# Tuning a minibinder against a Thalassospira transglutaminase

The target was a transglutaminase from Thalassospira, possibly a single domain of it.

Target sequence: MPLELTRPLWGIIKDIHWQARTGFDYRADIDKYHKQEYWSIPTDKRPEGDCEDFALWCSQNLIKQGIAWQHQAVAYCQTETGGAHLVLMINTDRGVYVLDNRQDSVVGYADLASTYHFIAQSQWGKPMDQAWVRIEDKITPV

Starting binder: SPEEVFKALIEIFKERGILNRGNVERLKKIFLKILRFFADLSGYSPEDIPELEEEMIEYVERQ

Predicted structure:
């Protein structure tokens, strides 16, 4: 069942994505410095190696904020450069939204699918390790 | 089961023509992190994960 997307919940989703983009890297460096490590975000992470950590961190924090794991899935894809990648998806009554460590903001699935090649995702309503489905390779008819 | 999911993902890679050593190793790493994340919910003990990893490695080597 899709999440009923309210303005407060949308704010939470955007905030978690933003925190993961900046605060995840900030938290990794906070043991020694306040605010001084904000500029080092790209150097602390492997681009492809960190995508699953980003996605799962977002998932955990969304659950803490009341967006249940049943509304969430991870998707395996290839980026526009062909690199292997994983993103978090939220199924809402206003569409599927994607939290991606390569994007500056939360984006719509349809927008991202025009440049990424989505291959498979965990099944909505199931734990991410228990059931996955293919994402069809076909172009959706208009 | 998690093992069945991993095997199914390998089959999808075959169908899509993207089965290669790099992609499979990446998938294995990703899936192990997912297993650890969902262990309590899925009924697996964290202690079972190394055994599952060995099974995944053996399956990969047969491909």
């Amino acid at each position: 069942m899709p999440l009923e997307l309210t303005r407060p919940l949308w704010g939470i989703i955007k905030d978690i994505h933003w925190q993961a983009r900046t605060g995840f890297d900030y938290r990794a460096d906070i043991d020694k410095y306040h605010k001084q490590e904000y500029w080092s975000i790209p150097t602390d992470k492997r681009p492809e190696g960190d995508c699953e950590d980003f996605a799962l961190w977002c998932s955990q924090n969304l659950i803490k904020q009341g967006i249940a794991w049943q509304h969430q899935a991870v998707a395996y894809c290839q980026t526009e450069t062909g690199g292997a990648h994983l993103v978090l998806m939220i199924n809402t009554d206003r569409g599927v939204y994607v939290l991606d460590n390569r994007q500056d903001s939360v984006v719509g699935y349809a927008d991202l699918a025009s440049t990424y090649h989505f291959i498979a995702q965990s099944q909505w309503g199931k734990p991410m390790d228990q059931a996955w489905v293919r994402i069809e390779d076909k172009i959706t008819p208009v | 089961s998690p093992e069945e999911v991993f095997k199914a993902l390998i089959e999808i890679f075959k169908e899509r023509g993207i089965l290669n050593r790099g992609n499979v190793e990446r998938l294995k790493k990703i899936f192990l992190k997912i297993l650890r994340f969902f262990a309590d919910l899925s009924g697996y003990s964290p202690e079972d994960i190394p055994e599952l990893e060995e099974e995944m490695i053996e399956y990969v080597e047969r491909q």

All structures and changes in binding here come from computation, not from experiment.

## Trial 1: I34L + F38G

The binder's Ile34, in helix 2, lay against target Leu56, Met128 and Asp129, and its loop residue Phe38 against Trp69, Pro127 and Met128. The modelled interface deteriorated. Leu34 kept similar packing, but Gly38 only grazed target Asp129, so the missing ring was the likelier cause.

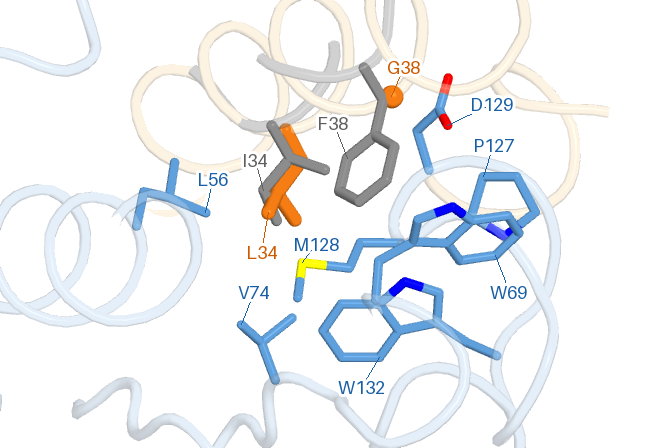
I34L + F38G near target Leu56, Trp69 and Met128, with old side chains gray, new ones orange and target residues blue. Dashes in these pictures mark polar contacts in a single prediction; some don't hold up in repeat predictions, and the text doesn't count them.

## Trial 2: F13Y + N23W + R26Y

Binder Phe13 rested on target Tyr76, Asn23 brushed Tyr76 and Ala84, and Arg26 formed a salt bridge with Glu52. This variant was inferior to the start by the score. Tyr13 hydrogen-bonded to target Tyr76 and the other new rings found packing, but perhaps too little to replace the salt bridge.

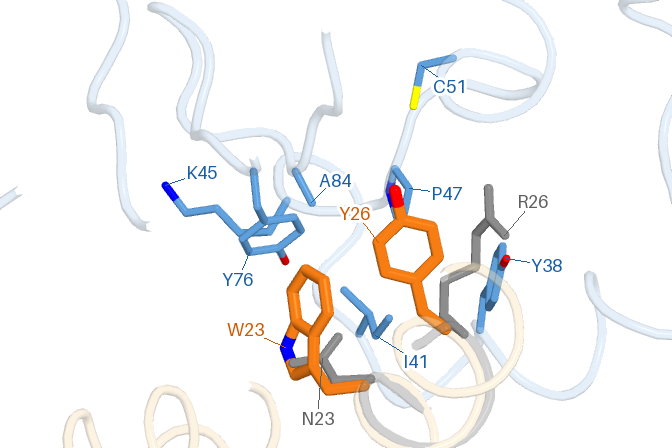
R26Y + N23W near target Tyr38, Ile41 and Tyr76, with the old binder laid onto the new pose.

## Trial 3: E15L + L27K

In the binder, Glu15 paired with target Arg134, while Leu27 skimmed target Tyr76. The variant was far inferior by the score and could not be placed reliably. Leucine cannot form that salt bridge, though the added lysine may also have hurt.

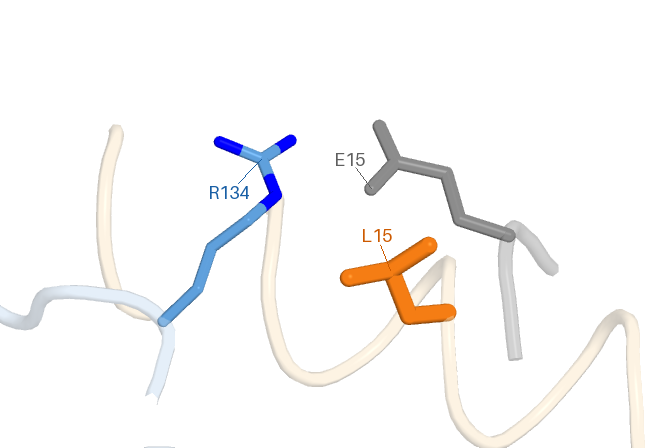
E15L beside target Arg134, with the variant laid onto the earlier pose.

## Trial 4: F13L + F37Y + D40R

Binder Phe13 touched target Tyr76, Phe37 covered Leu56, Ser59 and Gln60, and Asp40 had no steady partner. The modelled interface improved, making this the current lead. Tyr37 kept its packing and added hydrogen bonds to target Ser59 and the Gln60 backbone, a plausible source of the gain. Leu13 still met target Tyr76, while Arg40 hardly reached Gln60.

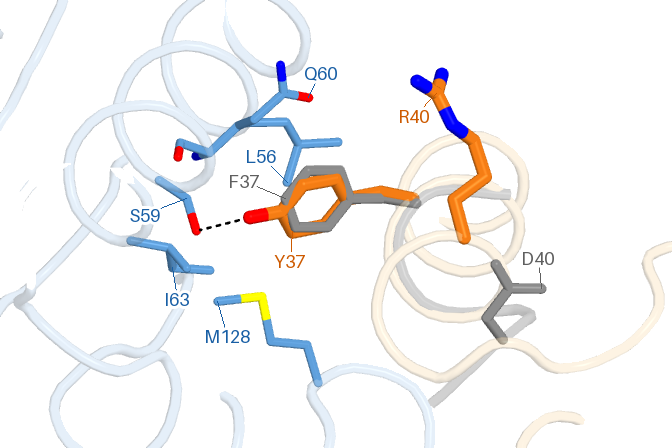
F37Y + D40R beside target Leu56, Ser59 and Gln60.

## Trial 5: K29E + K33Q + L41A

The binder's Lys29 grazed target Glu52, its Lys33 formed salt bridges with Glu52 and Asp53, and its Leu41 leaned on Ile63. The result was inferior by the score. Gln33 lost both bridges and Ala41 lost steady contact. Together with Glu29, the glutamine made helix 2 less positive, probably a poor match for this acidic patch.

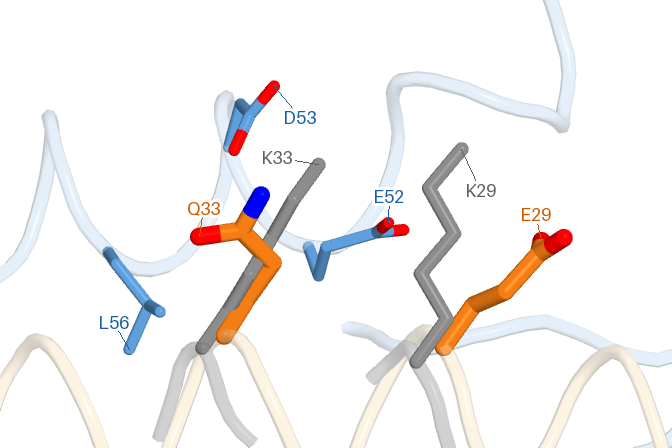
K33Q + K29E opposite target Glu52 and Asp53.

## Trial 6: P2A + I34M

Binder Pro2 sat against target Asp129 and Gln130, and binder Ile34 against Met128, Asp129 and Trp132. Here the modelled interface deteriorated. Met34 reached target Leu56, Val74 and Leu86, but binder positions 2, 31, 34 and 35 stopped packing against Asp129, which may have outweighed the gain.

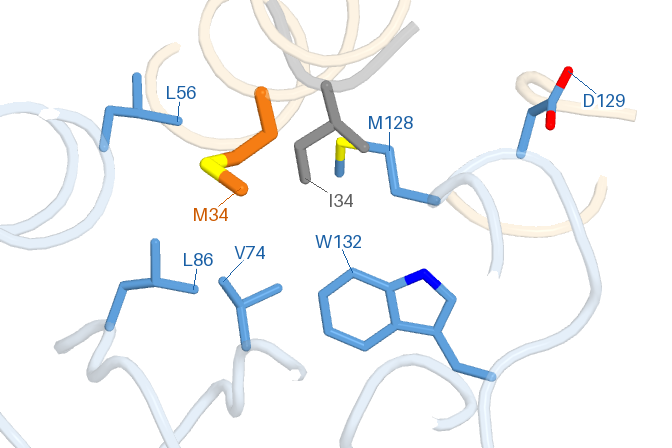
I34M among target Leu56, Val74, Leu86 and Met128.

## Trial 7: R16K + L35V + A39P

Arg16, on binder helix 1, hydrogen-bonded to target His117 and the Phe118 and Ile135 backbones, and paired with Asp137. Binder Leu35 touched target Asp129; Ala39 had no steady contact. Superior by the score, this variant became the current lead. Lys16 kept only packing against target Ile119, so local contacts do not explain the gain. Elsewhere, binder Arg26 recovered its salt bridge to target Glu52, which may have helped.

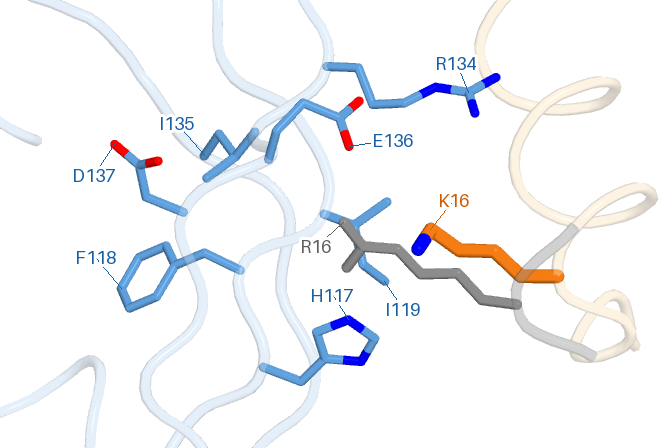
R16K near target His117, Ile119 and Asp137.

## Trial 8: N23R + E54R

Binder Asn23 lightly touched target Tyr76 and Ala84, while Glu54, in helix 3, made no lasting contact. The score was essentially unchanged, and neither mutation was kept. Arg23 hydrogen-bonded to the target's Gly82 backbone, but binder Arg26 lost some packing, possibly cancelling the benefit.

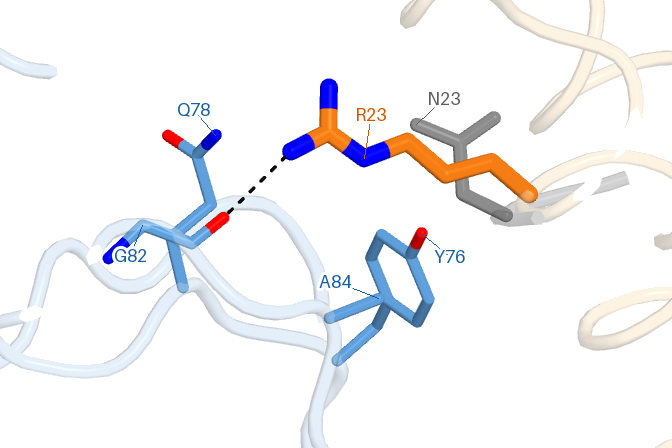
N23R near target Tyr76, Gly82 and Ala84.

## Trial 9: S1Y + I34F + Y37H

The binder's Ser1 skimmed target Asp129 and Gln130, and its Ile34 met Leu56, Met128 and Asp129. Its Tyr37 lay on target Leu56 and Trp57 and hydrogen-bonded to Asp53 and Gln60. The modelled interface deteriorated sharply. His37 lost those bonds, and although Phe34 touched more of the target, its bulk may have pushed binder Phe38 off Ser59, Gln60 and Ile63. Tyr1 remained peripheral.

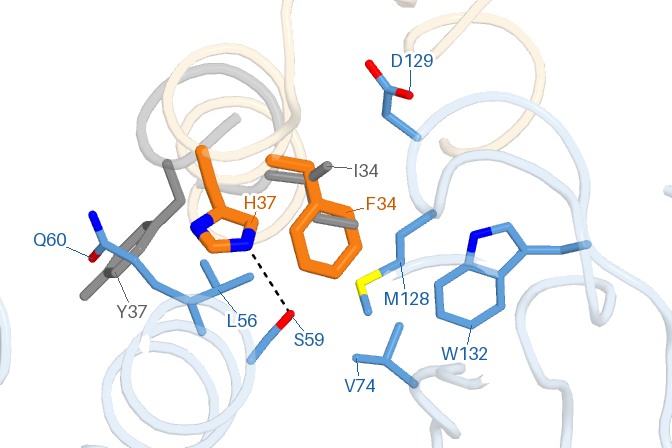
I34F + Y37H near target Leu56, Gln60 and Met128.

## Trial 10: V5T + N23Y

Binder Val5 rested on target Gln130 and Trp132, while Asn23 still only brushed Tyr76 and Ala84. The modelled interface improved, and both mutations joined the current lead. Thr5 stayed against target Trp132 and hydrogen-bonded to the Asp129 and Ala131 backbones. Tyr23 settled onto target Tyr76 and Ala84, with hydrogen bonds to Tyr76, Gln78 and Gly82. Both combined packing with polar contacts, so either could account for the gain.

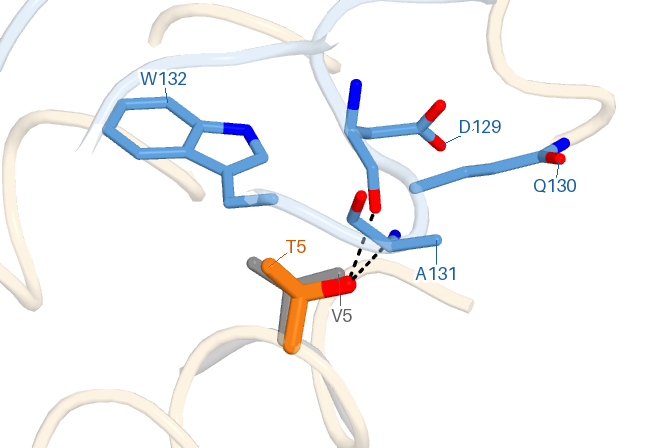
V5T beside target Asp129, Ala131 and Trp132.

## Trial 11: P2A + F38G + S42E

Binder Pro2 and Ser42 both touched target Asp129, and Phe38 now covered Leu56, Ser59, Gln60 and Ile63. The variant was far inferior by the score. The binder shifted, Ala2 and Gly38 made only faint contact, and Glu42 made no steady one. As in trial 1, losing the ring probably cost useful hydrophobic packing.

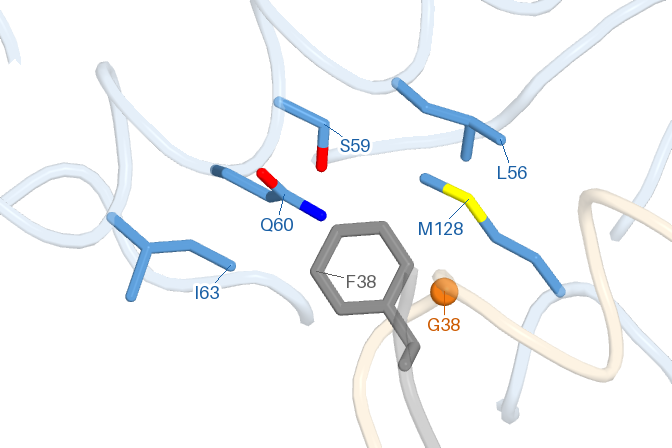
F38G beside target Leu56, Ser59, Gln60 and Ile63.

## Trial 12: P2A + Y23I + L41S

The binder's Pro2 met target Asp129, its Tyr23 bonded to Tyr76, Gln78 and Gly82, and its Leu41 rested on Trp69. The modelled interface deteriorated greatly. Ala2 kept its contact, but Ile23 lost the hydrogen bonds and Ser41 left target Trp69, making those two the likelier causes.

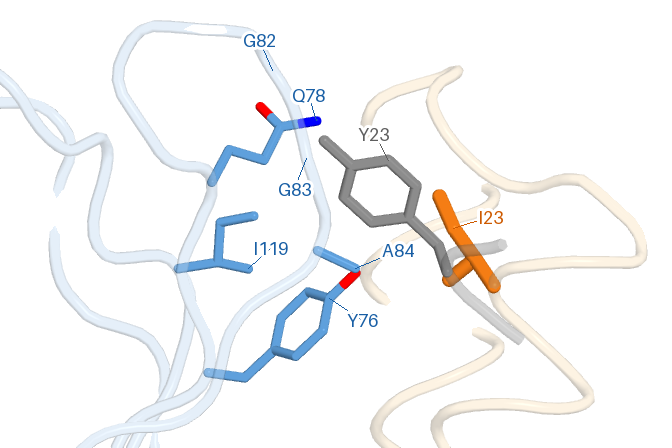
Y23I near target Tyr76, Gln78 and Ala84.

## Trial 13: P2A + I12V + Y23R

Binder Pro2 lay against target Asp129, Ile12 against Arg134, and Tyr23 against Tyr76 and Ala84. This combination was inferior by the score. Ala2 and Val12 retained their partners, whereas Arg23 kept only the bond to target Gly82, suggesting that a flexible chain cannot stand in for the ring.

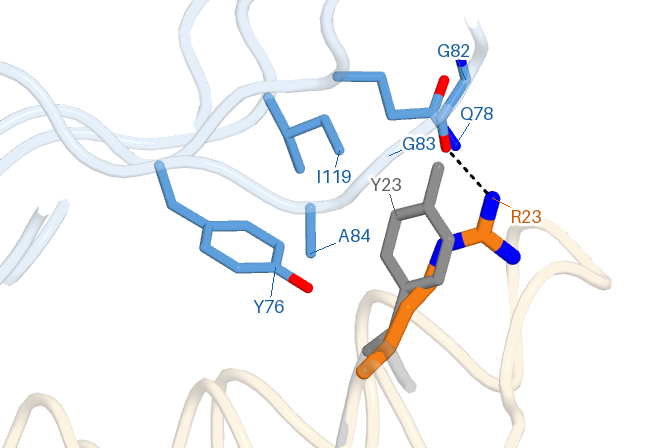
Y23R near target Tyr76, Gln78 and Gly82.

## Trial 14: T5Y + I12E

On binder helix 1, Thr5 bonded to the target backbone beside Trp132, and Ile12 leaned on target Arg134. Far inferior by the score, the variant had no dependable binding position and thus no contacts to interpret. Tyrosine may be too large for the threonine's site, or glutamate a poor substitute for nonpolar packing.

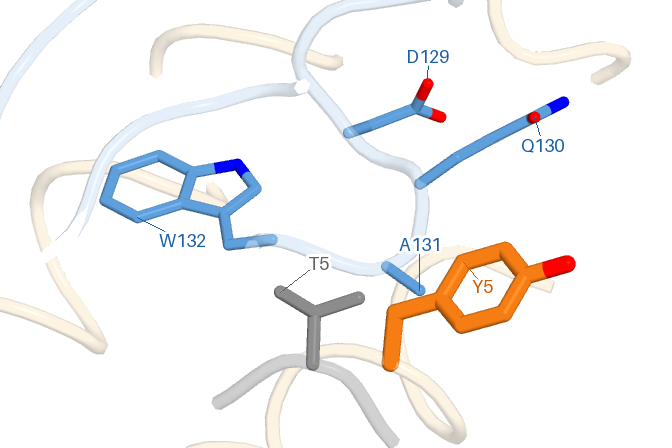
T5Y near target Asp129, Ala131 and Trp132.

## Trial 15: I12K + E15D + R26Y

Binder Ile12 and Glu15 held target Arg134 by packing and charge respectively, while binder Arg26 paired with Glu52. The modelled interface deteriorated severely. Lys12 hydrogen-bonded to the target's Trp132 backbone and Tyr26 to its Glu52, but the shorter Asp15 lost steady contact. Giving up both salt bridges probably cost more than these bonds returned.

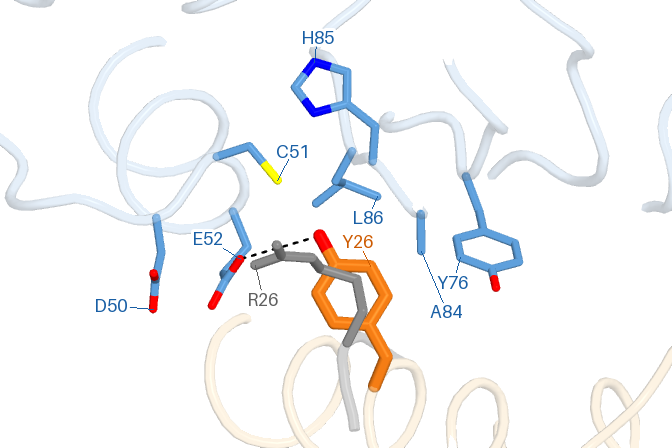
R26Y among target Glu52, Tyr76, Ala84 and His85.

## Trial 16: Y23E + L41S + S42E

The binder's Tyr23 covered target Tyr76 and Ala84, and its Leu41 and Ser42 touched Trp69 and Asp129 respectively. By the score, the variant was far inferior. The binder moved: Glu23 kept just a hydrogen bond to target Tyr76, Ser41 disengaged, and Glu42 met Trp69. Lost hydrophobic packing is a likely explanation.

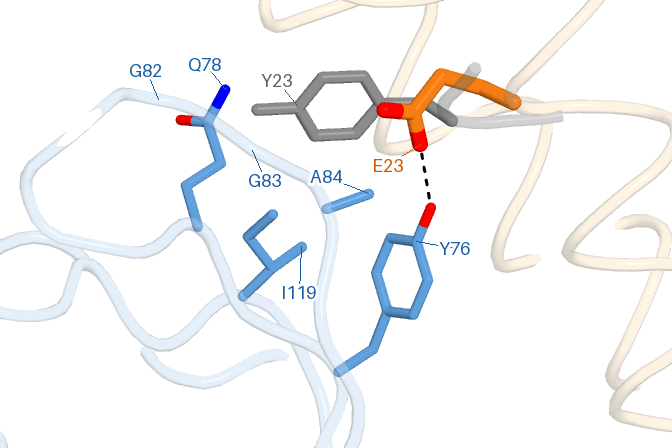
Y23E near target Tyr76, Gln78 and Ala84.

## Trial 17: I12V + Y23R

Binder Ile12 rested on target Arg134, and binder Tyr23 spanned Tyr76, Gln78, Gly82 and Ala84. The modelled interface deteriorated. Val12 still touched target Arg134, and Arg23 again bonded only to Gly82. With Pro2 intact this time, the loss in trial 13 apparently did not require P2A.

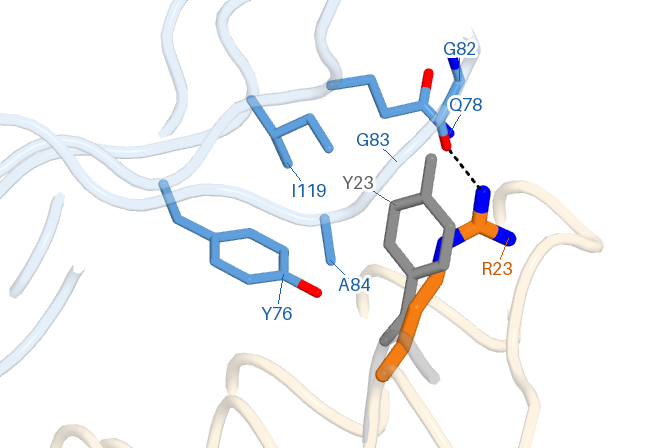
Y23R beside target Tyr76, Gly82 and Ala84.

## The best design

The lead from trial 10 finished best, far superior to the start by the score and with a confidently predicted interface. It carried V5T + F13L + R16K + N23Y + L35V + F37Y + A39P + D40R.

Final binder: SPEETFKALIEILKEKGILNRGYVERLKKIFLKIVRYFPRLSGYSPEDIPELEEEMIEYVERQ

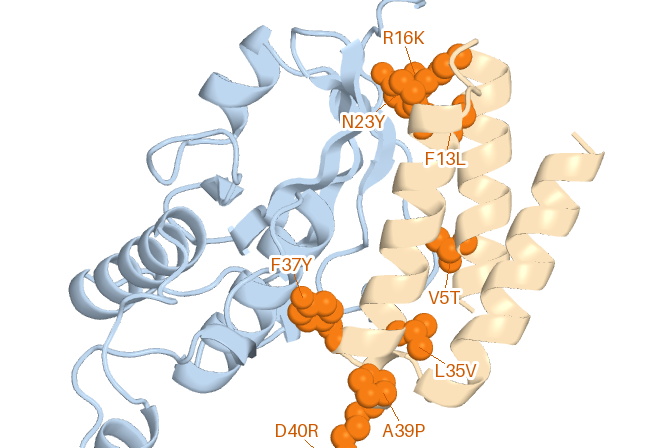
The final complex, with the target pale blue, the binder pale orange and mutated side chains as orange spheres.

## What this target wants

Mutations always came in groups, so individual preferences are inferences. The predictions favor tyrosines that both pack and hydrogen-bond, at binder position 23 against target Tyr76 and Gln78, and at 37 against Asp53 and Leu56. They also favor a small polar threonine at 5, beside the target backbone near Trp132.

Complementary charge is favored too, with binder Glu15 facing target Arg134, and binder Arg26 and Lys33 facing Glu52 and Asp53. Hydrophobic support comes from the binder's Ile12, Ile34, Phe38 and Leu41, against target Arg134, Met128, Ile63 and Trp69 respectively.

The predictions disfavor breaking those salt bridges, replacing either tyrosine, shrinking binder positions 38 or 41, and adding bulk at 5 or 34.